# Fitting a minibinder to SOCS1

A phenylalanine on a helix of suppressor of cytokine signaling 1 (SOCS1) marked this binding site, with loops and charged side chains nearby. The target came from the fish group Protacanthopterygii, and its partner was an 84-residue minibinder.

Target sequence: MVAHSTVEEQDTTSAPSSSSSSASSSSSSVSQSHRQHPSKQCVASPIPVPDLLDQQPPLPLLDPVPTHFPPFRCQVDFLIITRTASMLERSGFYWGPLGVEEAHSRLKDVATGTFLIRDSRQKDVFFTLSYRADGGPVSVRIIYKGQRFSLAGSEHSFPCLFLLLEHYINSSKKSLTVPYRKQRPTLQELCRKQVVESCSGDVERVARVPVNPVLKHFLLEFPYRI

Starting binder: MKEKLVFELPLPDGSTMVVSFESSDEEELQEFYNLYLAVRMHFNKLEEARPNMSEEEFNRKLALFKRIAEKQYKRKGMNIEFVN

Predicted structure:
């Protein structure tokens, strides 16, 4: 079951050009710890980059960009959320700061239950689930509280975002079905899904599958039926 | 006590950018993660602009992104590599 929530307000031009004040508010707290390592390496090479059309100087540092994530309150939350984000990067269905209008445009003509994960722009919310419902695209906030994940308005909570997704994929209503991926899954990823399915999603059973350590590591990198 | 984080970002040219960092200092980990996000956001902006540029221009900017990301992450002591 998917609970309705206020759709995340956002314009995709959120690389908000004219509002310079936003860049100054949060970055100041990061500069307190001095680094001990970064003496760094001189790049003094007389290389002949053979790009005659591009005579740009040495690579500039990227401009600071405010993060879309709310600040973390303790190390446990930081580790849970950043590991969740790392697994989302490997999932193929994490679309980052994609805005709600673009997410819904992508889900306009897809099969019911097709879903993606994106960043939220709402206070104290890290991620948003966008999916195709019978009546069109819908977005629901993913609430993180007490080290657990839930959809806004739902009583069900899970220790892991991917267990949450599996729950709705396996529900009798089939509210979620397949992820909206940036690229087709590889054969290895499809085989991993089959192995995890044969273990009924039990990570300890996956860990006991009798395969070499390289394959075991690959299986455990994303041990979900998604 | 020492935590290691690994991020994999698939790129449109078929390669994957793999970034990792580790530390026993929570503030250092948060600084590394913020830099990872900042560099990753520039990739998202490049992808959003892709329909408004030729394939050759996109590939050139993607190559530039990779060079910038490699220098930015390495300067901060983070590991980065591009894998097939």
């Amino acid at each position: 079951m998917v609970a309705h929530s206020t759709v995340e307000e956002q314009d995709t031009t959120s690389a908000p050009s004219s509002s310079s004040s936003s860049a100054s508010s949060s970055s100041s707290s990061v500069s307190q710890s001095h680094r001990q390592h970064p003496s760094k390496q001189c790049v003094a090479s007389p290389i002949p980059v053979p790009d005659l059309l591009d005579q740009q100087p040495p690579l500039p540092l990227l401009d600071p960009v405010p993060t879309h994530f709310p600040p973390f309150r303790c190390q446990v939350d930081f580790l849970i959320i950043t590991r969740t984000a790392s697994m989302l990067e490997r999932s193929g269905f994490y679309w980052g700061p994609l805005g709600v209008e673009e997410a819904h445009s992508r889900l306009k003509d897809v099969a019911t239950g097709t879903f993606l994960i994106r960043d939220s722009r709402q206070k104290d919310v890290f991620f948003t689930l966008s999916y195709r419902a019978d009546g069109g695209p819908v977005s629901v906030r993913i609430i993180y509280k007490g080290q657990r994940f839930s959809l806004a308005g739902s009583e069900h909570s899970f220790p892991c975002l991917f267990l949450l997704l599996e729950h709705y994929i396996n529900s009798s209503k089939k509210s979620l079905t397949v992820p909206y991926r940036k690229q087709r899954p590889t054969l290895q990823e499809l085989c991993r899904k089959q192995v995890v399915e044969s273990c009924s999603g039990d990570v300890e059973r996956v860990a006991r599958v009798p395969v070499n350590p390289v394959l075991k590591h690959f299986l455990l990198e994303f041990p979900y039926r998604i | 006590m020492k935590e290691k984080l690994v991020f994999e970002l698939p790129l449109p040219d078929g390669s994957t950018m793999v970034v990792s960092f580790e530390s026993s200092d929570e503030e250092e980990l948060q600084e590394f993660y913020n830099l990872y996000l900042a560099v990753r956001m520039h990739f998202n902006k490049l992808e959003e602009a892709r329909p408004n540029m030729s394939e050759e221009e996109f590939n050139r900017k993607l190559a530039l992104f990779k060079r910038i990301a490699e220098k930015q992450y390495k300067r901060k002591g983070m590991n980065i590599e591009f894998v097939n």

That phenylalanine was the target's F78. The binder's first strand ran beside its helix, the binder's first helix stretched from F78 to the neighboring loops, and its second helix met the target around L59.

All structures and binding effects here were computed, not measured. Each design added mutations to the best binder so far, the incumbent, and was ranked against it.

## The charged end of the target helix

For the Y36L variant, binding probably deteriorated. In the binder's first helix, Y36 had hydrogen-bonded to target E89, which a leucine side chain cannot do. The variant could not be placed reliably, so that explanation remained an inference.

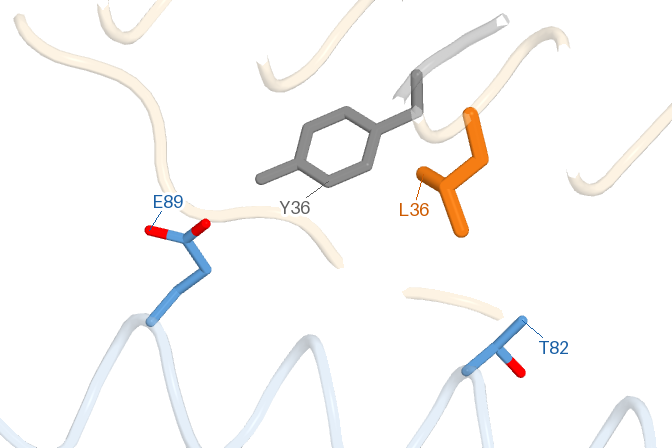
Y36L near target T82 and E89, with the old side chain in gray, the new one in orange and target residues in blue. Dashes in these pictures mark polar contacts in a single prediction; the description keeps to bonds found in a majority of the models.

E8D with K76Q likely disfavored complex formation strongly. On the binder's first strand, E8 had rested against target R90, close to the like charge of target E221, while K76 in the second helix had no stable partner. Aspartate's shorter reach may have mattered, but no dependable structure emerged. The starting binder remained the incumbent.

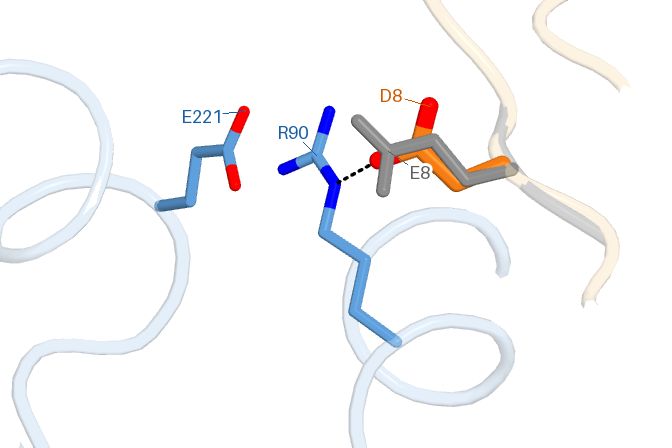
E8D beside target R90 and E221.

## The aromatic patch and the helices around it

Y33W with E48Q was predicted to enhance affinity, and this design became the incumbent. In the first helix, W33 kept tyrosine's contacts with target F69, F72, F78 and T82 and also reached A85. Binder position 48, previously without a steady contact, now grazed target L98 and E102.

As the binder shifted, its E8 formed a salt bridge with target R90 and its E26 lost a hydrogen bond to the backbone of target Q75. The larger ring plausibly covered the hydrophobic patch better, though neither mutation was tested alone.

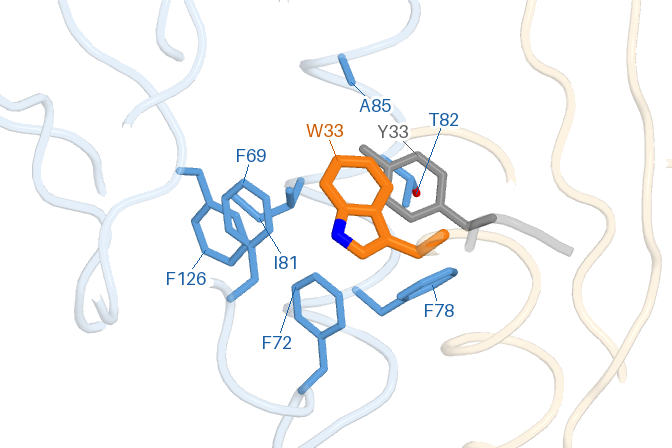
Y33W among target F69, F72, F78, T82 and A85.

The short version for F65L: likely much better binding, and a new incumbent. Neither side chain at this second-helix position made steady contact with the target, yet the binder moved. Its E8 gained a backbone hydrogen bond to target S86, its Q30 bonded to the backbone of target F72, and its R40 left target E89 for Y94 and D119. Leucine may have altered the binder's internal packing, and with it the fit of the whole face.

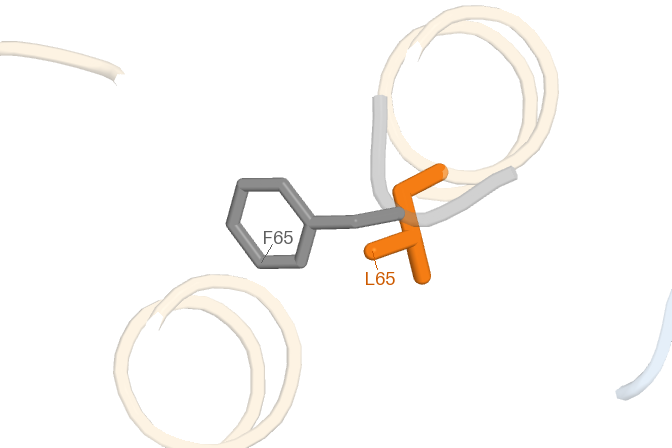
F65L, with no target residue near enough to draw.

For W33Y with R40K, the predicted verdict was strongly unfavorable. The binder docked differently, and its smaller Y33 lost target F72, I81 and A85 while picking up T67 and F78. Further along the helix, K40 paired with target E89, whereas arginine had engaged Y94 and D119. Either loss could have been responsible.

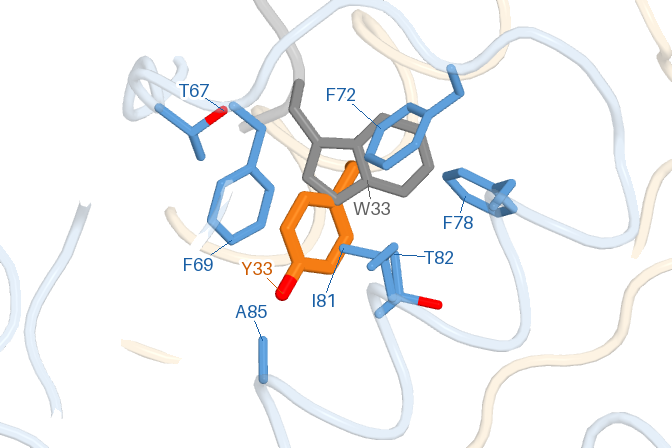
W33Y amid target T67, F69, F72, F78, I81, T82 and A85.

With T16V and W33I, binding probably deteriorated sharply. On the binder's second strand, T16 had made no lasting target contact, so suspicion fell on replacing the broad indole of W33 with a small, branched side chain. The modelled complex was too uncertain to confirm this.

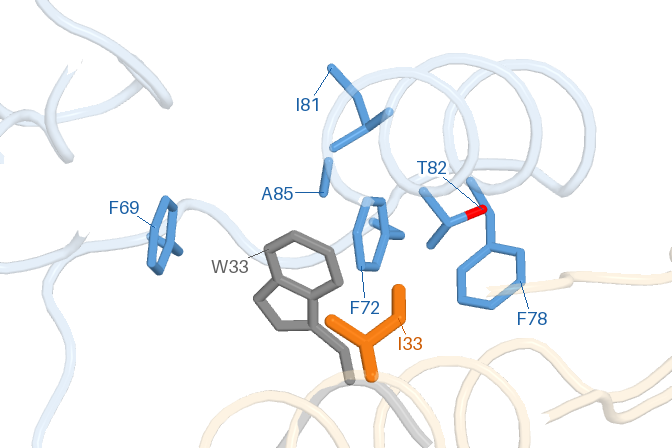
W33I laid onto the earlier design's pose, near target F69, F72, F78 and T82.

L37Q likely disfavored complex formation by a wide margin. One turn from W33, the binder's L37 had touched target T67 and F69, and glutamine kept only F69. The binder's strand contacts also changed, with its F7 leaving target A85 and S86 for F78. A polar amide seemed a poor match for this greasy edge, and leucine stayed.

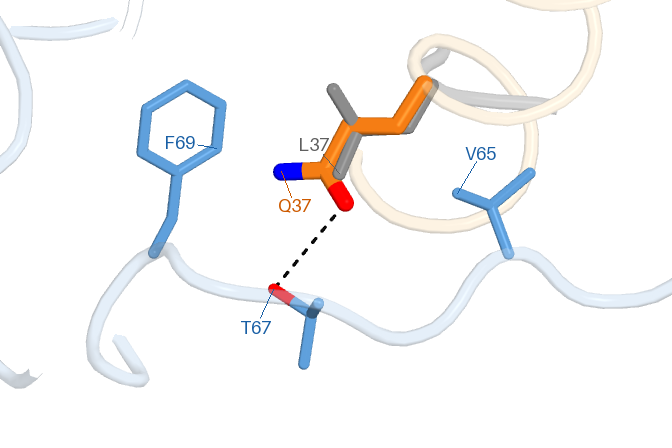
L37Q beside target V65, T67 and F69.

## Around target F78

E26F with V39W was an affinity-enhancing change in the predictions, and both mutations were carried forward. Near the start of the first helix, E26 had only brushed target R73 and C74, whereas F26 lay against both, plus Q75 and F78. Binder W39 met target L62, as valine had. The binder also shifted, restoring contact between its W33 and target F78. The added nonpolar contact at position 26 offered the most visible explanation, but W39 may have contributed.

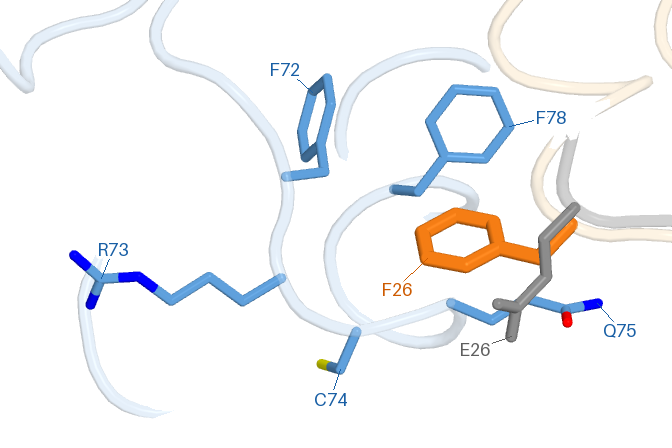
E26F near target R73, C74, Q75 and F78, with the old binder laid onto the new pose.

In short, F7N with Q30W likely meant much worse binding. The binder's F7 had covered target T82, A85 and S86, and asparagine abandoned them to hydrogen-bond with target E89. In the first helix, W30 kept target F78 and added F72. Those gains apparently could not offset the lost strand packing, although tryptophan's bulk could also have hurt.

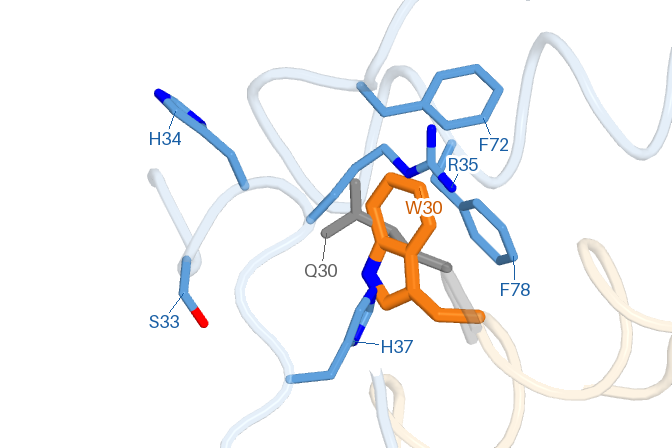
Q30W with target F72 and F78, and nearby S33, H34, R35 and H37.

Looking at L29F with W39I, the computed verdict was unfavorable. The binder shifted, but both first-helix positions kept their partners, target F78 for position 29 and target L62 for position 39. The contacts did not explain the decline.

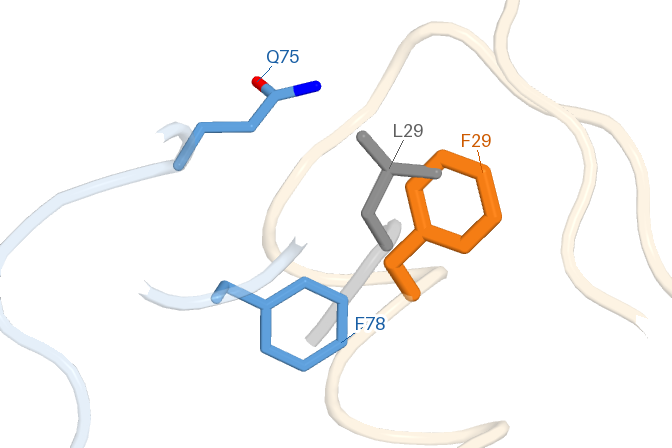
L29F next to target Q75 and F78.

## Across the binder's helices

For Q30L with R67S, binding probably persisted about unchanged, so the incumbent stayed. Binder L30 leaned on target F78 just as glutamine had, and position 67 in the second helix had no steady partner before or after. Some contacts slipped elsewhere, including binder I68 with target L59, at no evident net cost.

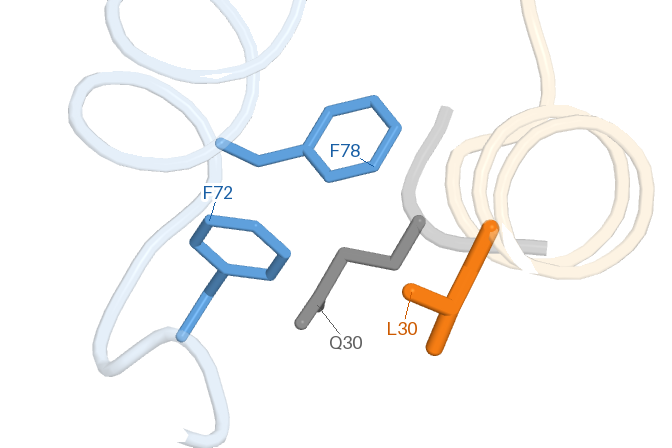
Q30L facing target F72 and F78.

R67Q likely left complex formation essentially unaffected, and it was not kept. Binder R67 had touched target L59 in the starting design but no longer did so steadily in the incumbent. Glutamine found no partner either, consistent with a tolerant position.

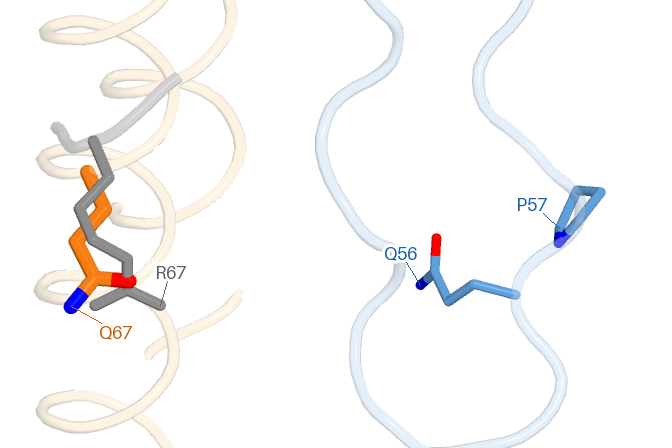
R67Q near target Q56 and P57.

F26D with N34K was predicted to reduce affinity greatly. The binder took up a different pose, in which its D26 merely skimmed target F72, R73 and C74 and no longer covered Q75 or F78. Position 34, in the same helix, lacked stable contacts in both forms. The result fitted a preference for a ring over a carboxylate at position 26, without ruling out harm from the lysine.

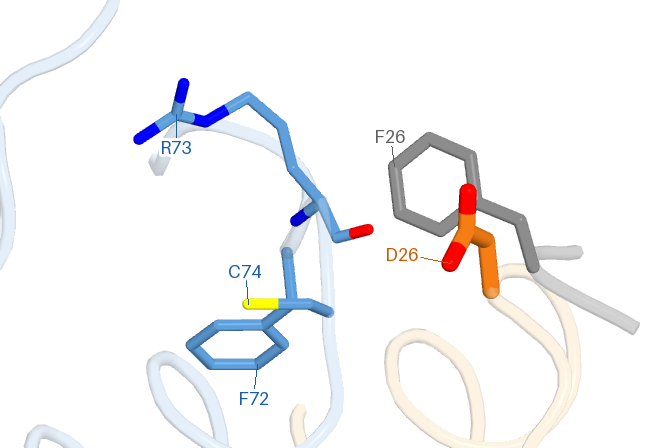
F26D near target F72, R73 and C74, with the old binder laid onto the new pose.

The short version for Y36N with I68W: likely worse binding. Binder N36 lost tyrosine's hydrogen bond and packing with target E89, while W68 in the second helix retained target L59. The salt bridge from binder E8 to target R90 also disappeared. As with Y36L, a shorter side chain may have been unable to do tyrosine's job, though here the second mutation clouded the reading.

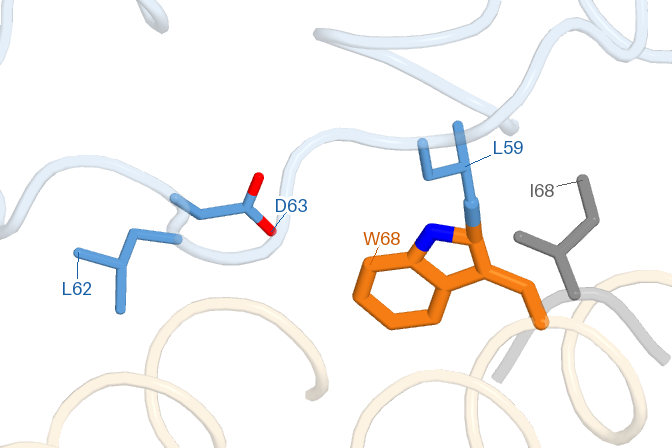
I68W beside target L59, L62 and D63.

## The central face and its flanking loops

For F7Y with W33F, the modelled binding verdict was strongly unfavorable. Both binder positions lost target A85, and position 33 also lost target F72. Being aromatic was apparently not enough: the added hydroxyl on the strand, the smaller ring on the helix, or both may have spoiled the fit.

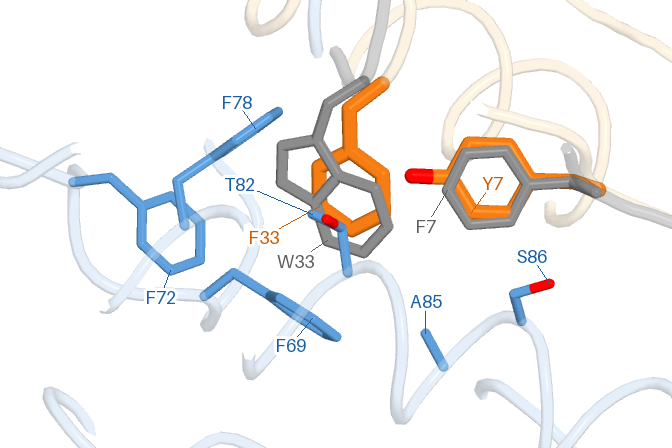
W33F and F7Y against target F69, F72, F78, T82, A85 and S86.

With M41W, binding probably stayed about the same. This first-helix position exchanged contact with target P97 for V65 and P66. The trade between nonpolar loop surfaces appeared even, and methionine was retained.

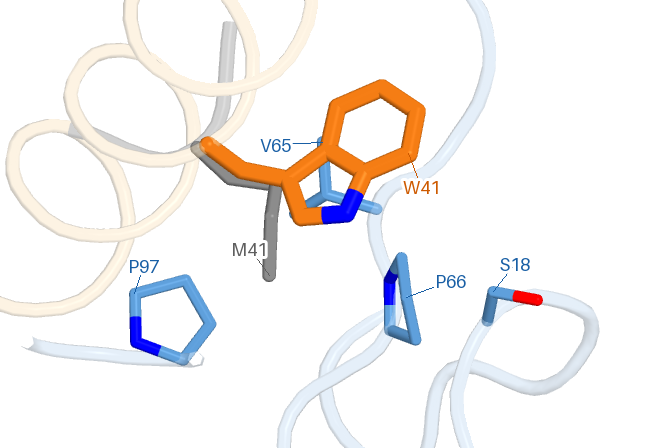
M41W among target S18, V65, P66 and P97.

## The whole interface

The best design carried Y33W, E48Q, F65L, E26F and V39W, and its predicted binding ranked far above that of the start. Its interface was modelled with confidence.

Final binder: MKEKLVFELPLPDGSTMVVSFESSDFEELQEFWNLYLAWRMHFNKLEQARPNMSEEEFNRKLALLKRIAEKQYKRKGMNIEFVN

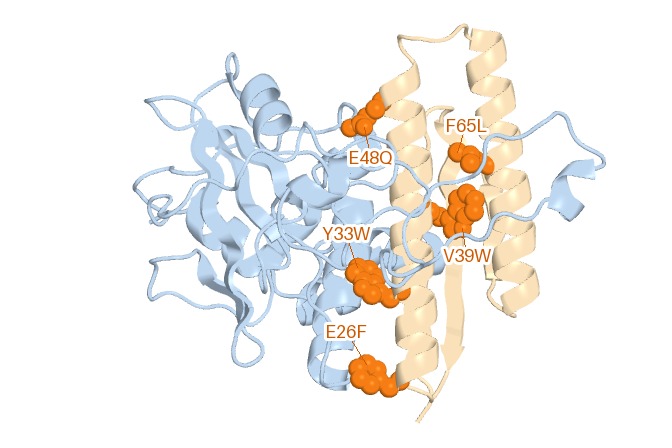
The final complex, with the target in pale blue, the binder in pale orange and side chains that differ from the start as orange spheres.

The predictions favored broad hydrophobic coverage around target F78. On the binder, that meant tryptophan at 33 spanning the patch from target F69 to A85, phenylalanine at 26 against target R73 to Q75, and phenylalanine at 7 along the target helix. Binder leucines at 5 and 29 flanked target F78, and another at 37 met target F69. The evidence for the rings came from paired mutations, so their individual shares remained uncertain.

Around that core, the favored binder placed polar side chains with long reach: Y36 to target E89, E8 to target R90, and R40 to target Y94 and D119. Its W39 covered target L62, and leucine was strongly preferred to phenylalanine at 65 despite making no steady target contact. Binder positions 41 and 67 tolerated the substitutions tried, and 30 accepted leucine.

The predictions argued against designs that shrank the binder's side chains at 8, 33 or 36, or put polar groups at 7, 26 or 37. Extra bulk alone was no remedy, as the designs containing F29, W30 or W68 all ranked below the incumbent.